Engineer: What is the target, and where does the binder sit?

Analyst: It is a DUF3168 domain-containing protein from a marine sediment metagenome, possibly just one domain of it. The site is a surface of strands and adjoining loops, with both hydrophobic and polar side chains.

Engineer: The target sequence is: MKTTFDINDIFYPMLNTALVLGKLDGGRIYRNKKPLNSELQDIVIIPLSNYNGDEIINDATFMVNCYCKNFNNGTPDIAKLRLIAEAVIKKIEEYNNTSNYYVFNIVNQILLNDVDQKSMSYINLRVSCFIEK

The starting design, a 75-residue minibinder, is: SPLTEDEKYKYAKEAFKEVTDTNPDFDPEDYTDDEVRAVFEESVKKEDTSTFSPNGMVSFMAHAFNTYMKEKAAQ

This is the structural model for those sequences.
Amino acid sequence: MKTTFDINDIFYPMLNTALVLGKLDGGRIYRNKKPLNSELQDIVIIPLSNYNGDEIINDATFMVNCYCKNFNNGTPDIAKLRLIAEAVIKKIEEYNNTSNYYVFNIVNQILLNDVDQKSMSYINLRVSCFIEK
Amino acid sequence: SPLTEDEKYKYAKEAFKEVTDTNPDFDPEDYTDDEVRAVFEESVKKEDTSTFSPNGMVSFMAHAFNTYMKEKAAQ
């Protein structure tokens, strides 16, 4: 019988690939925080804790914030944000198609302004992980 | 440096404003200040937010408010 894997250690390498990095145009994938003054197309992964632990150590949630600079008039560059988010989604789908144990689902997507740098916007993806039986 | 509890709540209120500003189905006047604080307090009780950046806090709470408002509207 296989032991439960650390789900957090699966998700970062899943995204840290040429497909996703190729959409970042010099940006990087960070855990928790990006550099404060970066105007690059960065991705930030924020793991959330598993709160309900009644045998539910296998239920993990992540936020994935995909950043891009706004147009000069301050509006979000939706086309670029979508390309980054689609690359992330594609890697999640590829993982789900080859995995027979974990499934990662996008629960929600929200477009937000960067509170520290008004020249930037991001798509927040909420991603949950379940054990497929 | 880590966000103080007052700063976390400030960013929660910014998240509330963003969700209601961008979704016409959610009128900010339908939610009391006590409701907004209760969603914030319940959300931070369930998660370790000690390392969240300002954007981490806003995005975390935007999801929480969106979920709350959808569930309330479904009743």
């Amino acid at each position: 019988m296989k032991t439960t894997f650390d789900i957090n250690d699966i998700f970062y390498p899943m995204l840290n690939t040429a497909l996703v990095l190729g959409k970042l145009d010099g940006g990087r994938i960070y855990r928790n925080k990006k550099p404060l003054n970066s105007e690059l197309q960065d991705i930030v992964i924020i793991p959330l804790s598993n709160y309900n632990g009644d045998e539910i150590i296998n239920d993990a949630t992540f936020m994935v914030n995909c950043y891009c600079k706004n147009f000069n008039n301050g509006t979000p560059d939706i086309a670029k944000l979508r390309l980054i988010a689609e690359a992330v989604i594609k890697k999640i789908e590829e993982y789900n198609n080859t995995s027979n144990y974990y499934v990662f689902n996008i629960v929600n997507q929200i477009l937000l302004n960067d509170v520290d740098q008004k020249s930037m916007s991001y798509i927040n993806l909420r991603v949950s992980c379940f054990i497929e039986k | 440096s880590p966000l103080t509890e007052d700063e976390k709540y400030k960013y929660a209120k910014e998240a509330f404003k963003e969700v209601t500003d961008t979704n016409p189905d959610f009128d900010p006047e339908d939610y009391t200040d006590d409701e907004v604080r209760a969603v914030f307090e319940e959300s931070v009780k369930k998660e370790d937010t000690s390392t969240f950046s300002p954007n981490g806090m806003v995005s975390f709470m935007a999801h929480a408010f969106n979920t709350y408002m959808k569930e309330k509207a479904a009743q």

How do the two meet?

Analyst: All structures and outcomes here are model predictions, with no experiment behind them. The binder's third helix lies across target strand residues including Asn65, Leu112, Tyr122 and Arg126. Its first helix reaches target Leu112, Asn113 and Val115, while the loop before the third helix meets target Lys33, Ile46, Leu48 and Ser49. Each variant is compared with the parent sequence, the best design so far.

Engineer: What does p.Asn55Ser do in the binder's third helix?

Analyst: Predicted binding is much weaker. Asn55 hydrogen-bonds to target Tyr67, Asp114 and the Val115 backbone, and its own backbone bonds to Tyr122. The variant has no reliable placement; serine is probably too short to bridge these partners.

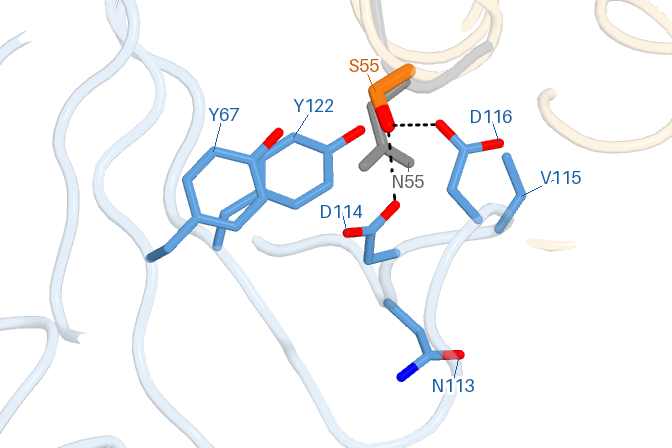
Binder mutation p.Asn55Ser near target Tyr67, Asp114, Val115 and Tyr122, with the old side chain gray, the new one orange and target residues blue. Here and below, any dashes link polar atoms that lie close in one sampled model; the text goes by what most predictions agree on, which may be fewer bonds.

Engineer: And p.Asn55Gln at the same position?

Analyst: Predicted affinity decreases. Glutamine keeps the amide but loses the hydrogen bonds, lying against target Ile46 instead. The binder shifts, and its Glu47 loses contact with target Leu48 and the Ser49 backbone. An extra methylene apparently puts the amide out of register.

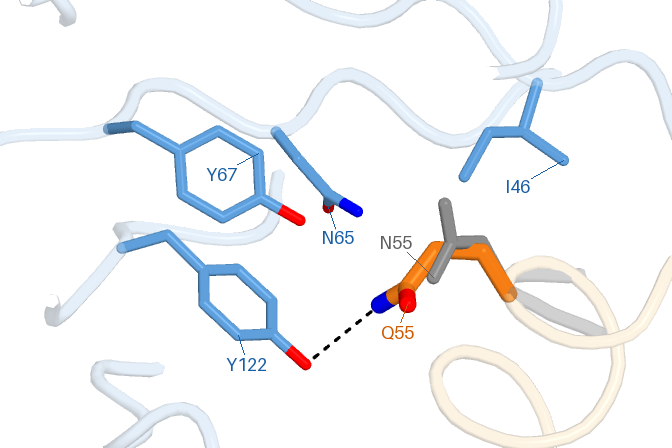
p.Asn55Gln near target Ile46, Asn65, Tyr67 and Tyr122, with the old binder overlaid on the new pose.

Engineer: What about p.Glu18Arg in the first helix?

Analyst: The calculation disfavors it. Glu18 rests against target Leu112 and hydrogen-bonds to Asn113. With arginine the binding mode is uncertain, so its length or positive charge can only be suspected.

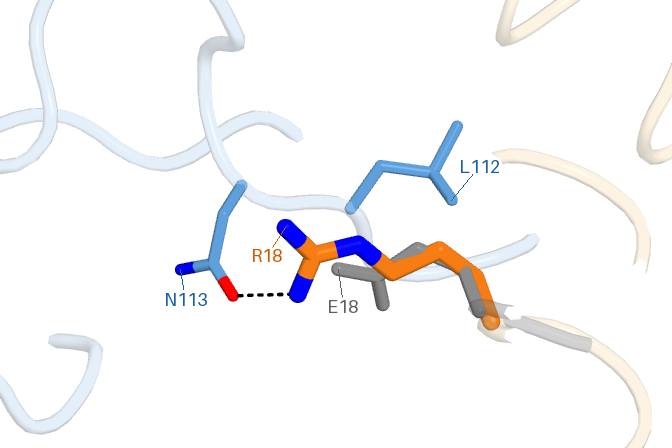
p.Glu18Arg beside target Leu112 and Asn113.

Engineer: How does p.Glu47Arg fare, in the loop before the third helix?

Analyst: It is predicted to bind far more weakly, with no dependable pose. Glu47 touches target Leu48 and hydrogen-bonds to both the side chain and backbone of Ser49. Arginine probably cannot replace a carboxylate that accepts hydrogen bonds.

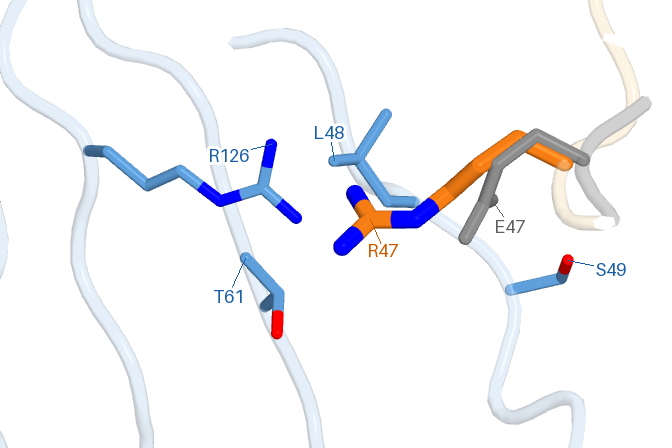
p.Glu47Arg overlaid on the parent's pose, near target Leu48, Ser49 and Arg126.

Engineer: What happens with p.Pro54Arg, at the start of the third helix?

Analyst: Predicted affinity is essentially unchanged. Proline sits against target Asp116; arginine forms a salt bridge with it and touches Val115. The cost of stripping water from the charges may offset their attraction.

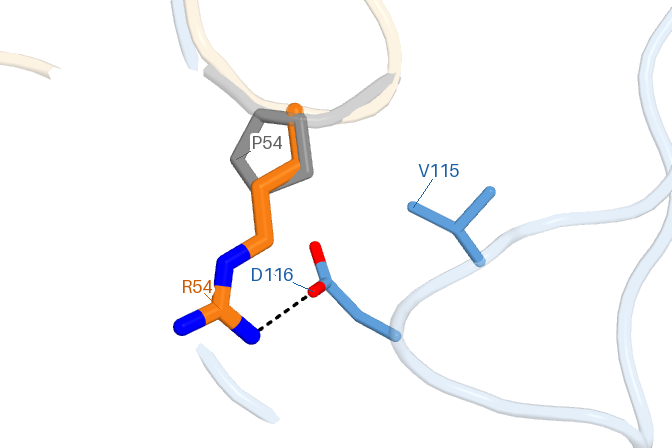
p.Pro54Arg beside target Val115 and Asp116.

Engineer: And p.His63Tyr, farther along that helix?

Analyst: The calculation strongly favors it. Histidine contacts and hydrogen-bonds to target Arg126. Tyrosine gives up the bond but stays against Arg126 and also reaches Asn108. A larger aromatic ring plausibly covers this patch better and suits the arginine's flat, positive group. This variant becomes the parent sequence.

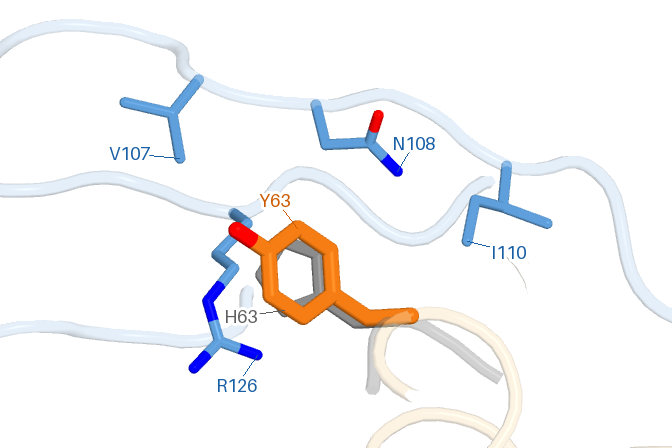
p.His63Tyr among target Val107, Asn108, Ile110 and Arg126.

Engineer: What does p.Phe52Leu do in the loop?

Analyst: Predicted binding stays about level, so Phe52 is kept. The ring lies against target Ile46 and Leu48, whereas leucine only grazes those and Met63. Close aromatic contact seems dispensable here, at least with a hydrophobic replacement.

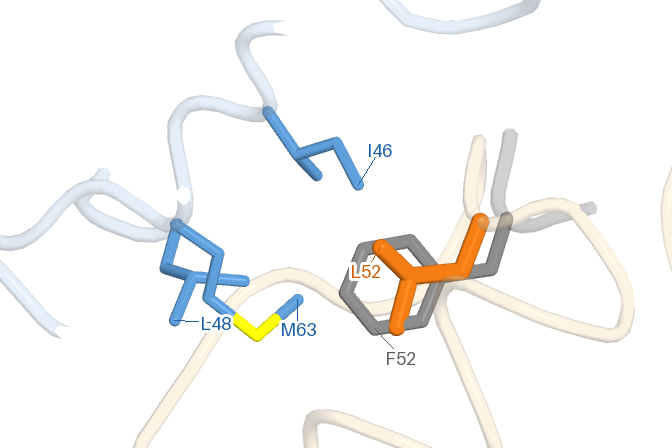
p.Phe52Leu near target Ile46, Leu48 and Met63.

Engineer: What about p.Glu18Asp?

Analyst: The calculation shows no real preference, and Glu18 stays. The shorter acid still touches target Leu112 but loses the hydrogen bond to Asn113, suggesting that this bond contributes little.

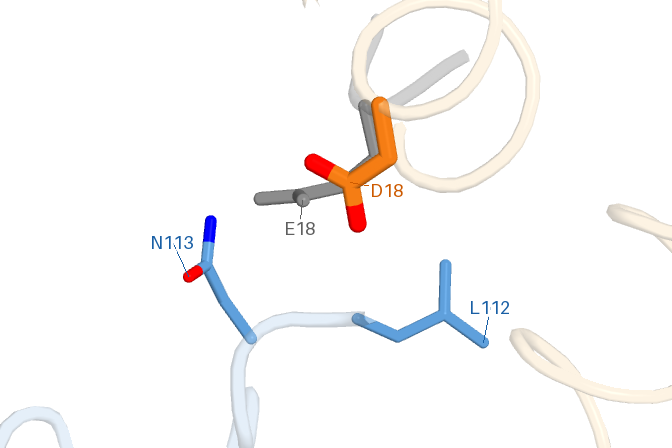
p.Glu18Asp beside target Leu112 and Asn113.

Engineer: How does p.Asn55Arg compare?

Analyst: Predicted affinity decreases sharply. Arginine forms salt bridges with target Asp114 and Asp116, hydrogen-bonds to Tyr122 and touches Ile46, but the bonds to Tyr67 and the Val115 backbone disappear. The binder shifts, pulling its Tyr11 off target Val115 and bringing its Glu14 near the like-charged target Asp116. The salt bridges apparently cannot pay for the disrupted fit.

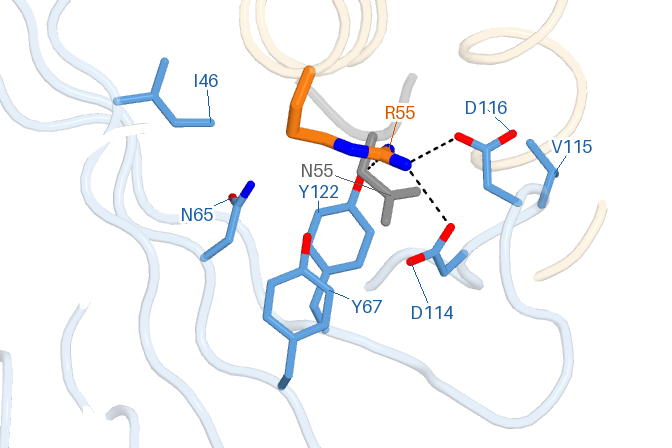
p.Asn55Arg among target Ile46, Tyr67, Asp114, Asp116 and Tyr122.

Engineer: And p.Glu47Tyr?

Analyst: This variant is heavily disfavored by the calculation and finds no convincing position on the target. Like arginine, a bulky ring is probably unable to reproduce glutamate's hydrogen bonds to target Ser49.

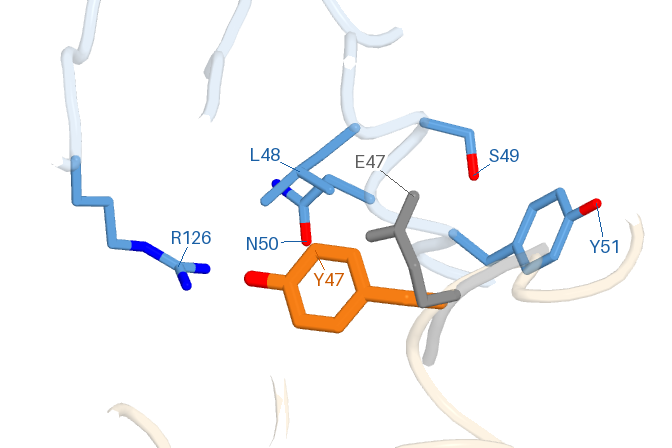
p.Glu47Tyr overlaid on the parent's pose, near target Leu48, Ser49 and Tyr51.

Engineer: What does p.Lys45Gly do in the second helix?

Analyst: Predicted binding hardly changes, and Lys45 is retained. Lysine only brushes target Tyr51, and glycine makes no lasting contact, so there seems to be little to lose.

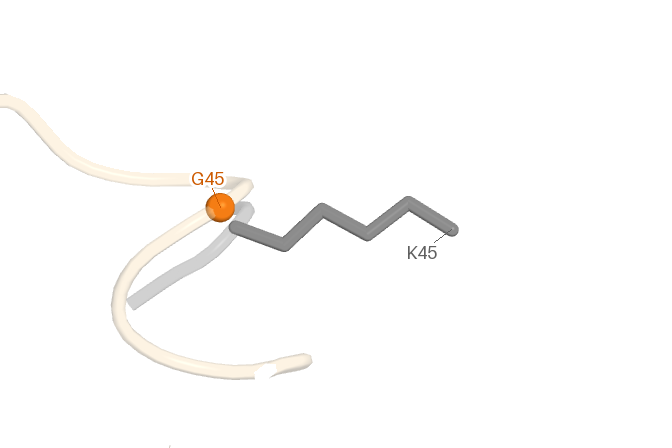
p.Lys45Gly, with no target residue near enough to be shown.

Engineer: What about p.Asn55Gln with Tyr63 in the parent sequence?

Analyst: It is predicted to bind much more weakly, this time without a trustworthy pose. Tyr63 does not compensate for replacing asparagine, whose bonds to target Tyr67, Asp114 and Val115 seem to depend on its exact length.

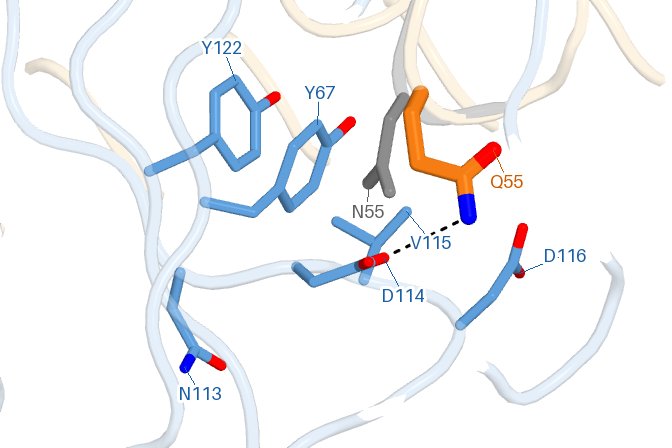
p.Asn55Gln near target Tyr67, Asp114, Val115 and Tyr122.

Engineer: How does the loop mutation p.Ser53Tyr fare?

Analyst: Predicted binding is stronger. Serine scarcely reaches target Asn32 and Lys33, while tyrosine settles against both, probably offering them a broad surface. Elsewhere, binder Glu18 gains a hydrogen bond to the backbone of target Asn113. Tyr53 joins Tyr63 in the parent sequence.

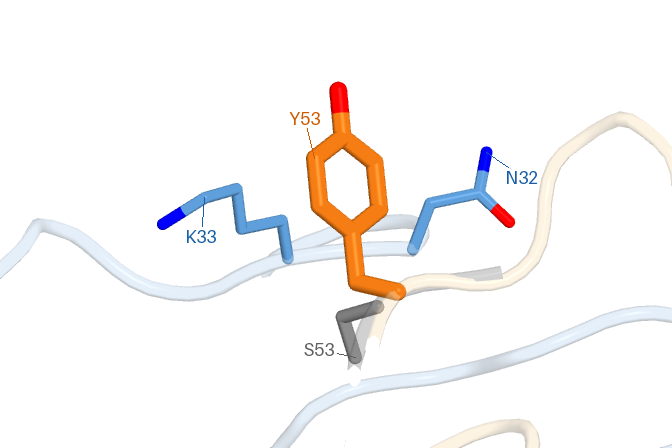
p.Ser53Tyr beside target Asn32 and Lys33.

Engineer: What happens with p.Tyr63Glu?

Analyst: Predicted affinity drops steeply. In this parent, Tyr63 covers target Val107, Asn108 and Arg126. Glutamate could in principle pair with the arginine, yet no credible complex emerges. The patch appears to need a ring's surface more than an opposite charge.

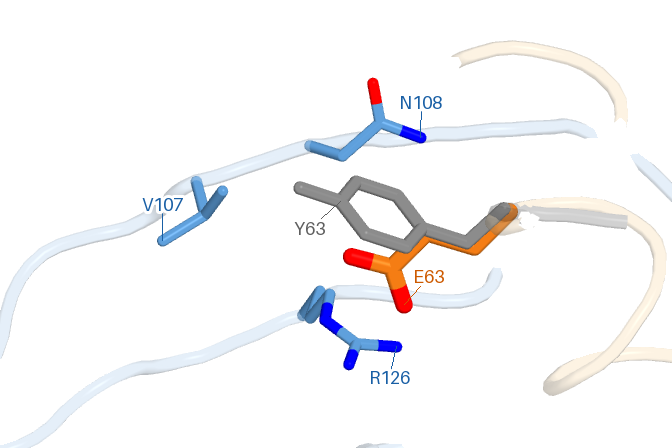
p.Tyr63Glu overlaid on the parent's pose, near target Val107, Asn108 and Arg126.

Engineer: And p.Glu18Gln?

Analyst: This variant is predicted to bind more tightly. Both residues lie against target Leu112 and Asn113 and hydrogen-bond to the Asn113 backbone, so the contacts do not explain the gain. A neutral amide may be easier to bury beside leucine than either acid or arginine. Gln18 is carried forward.

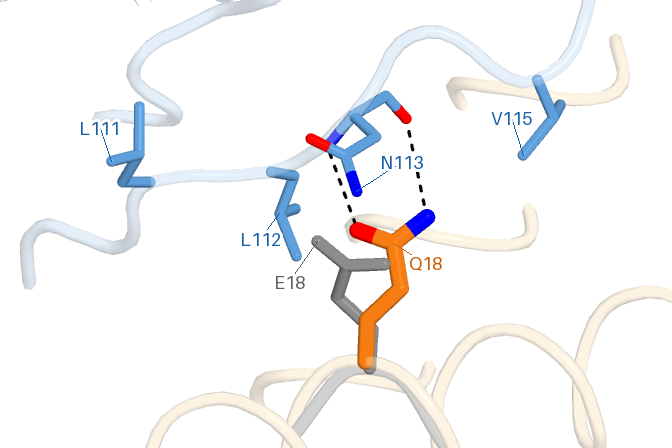
p.Glu18Gln near target Leu111, Leu112, Asn113 and Val115.

Engineer: What does p.Ala62Leu do in the third helix?

Analyst: The calculation disfavors it by a wide margin, leaving the binder's placement unresolved. Alanine's methyl group already meets target Leu112, and leucine probably has no room there.

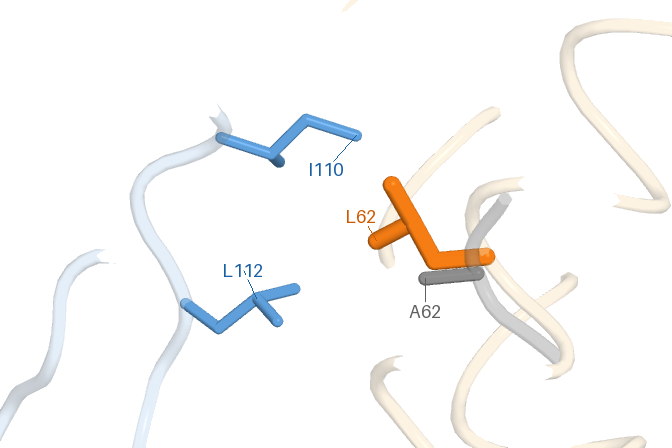
p.Ala62Leu beside target Ile110 and Leu112.

Engineer: And p.Tyr53Phe?

Analyst: Predicted affinity is about the same, so Tyr53 remains. Phenylalanine keeps the contacts with target Asn32 and Lys33, suggesting that the ring matters more than the hydroxyl.

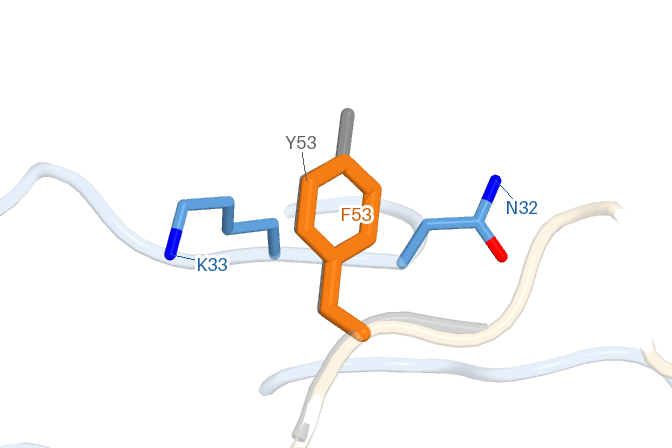
p.Tyr53Phe beside target Asn32 and Lys33.

Engineer: Which design is best overall?

Analyst: The one combining p.His63Tyr, p.Ser53Tyr and p.Glu18Gln. Its predicted binding is much stronger than the starting design's, and its interface is modelled with confidence.

Its sequence is: SPLTEDEKYKYAKEAFKQVTDTNPDFDPEDYTDDEVRAVFEESVKKEDTSTFYPNGMVSFMAYAFNTYMKEKAAQ

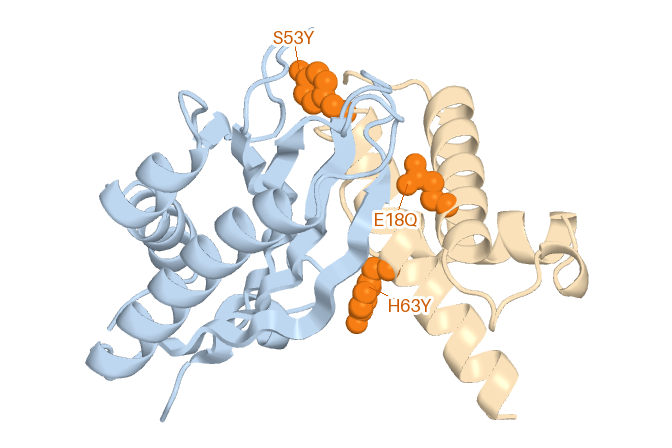
The final complex, with the target pale blue, the binder pale orange and side chains that differ from the start as orange spheres.

Engineer: What does this target want from a binder?

Analyst: The predictions favor keeping two polar anchors on the binder: Asn55, bonded to target Tyr67, Asp114 and Val115, and Glu47, bonded to target Ser49. Around them, they favor tyrosine at binder position 63 against target Asn108 and Arg126, an aromatic ring at 53 against target Asn32 and Lys33, neutral glutamine at 18 by target Leu112 and Asn113, and a small alanine at 62 facing Leu112. Binder positions 45, 52 and 54 tolerate the substitutions tried.

They argue against resizing Asn55, replacing Glu47 with arginine or tyrosine, crowding position 62, and placing arginine at 18 or glutamate at 63. Opposite charge alone brings no predicted gain at 54, 55 or 63; this surface appears to reward well-placed hydrogen bonds and side chains that fit.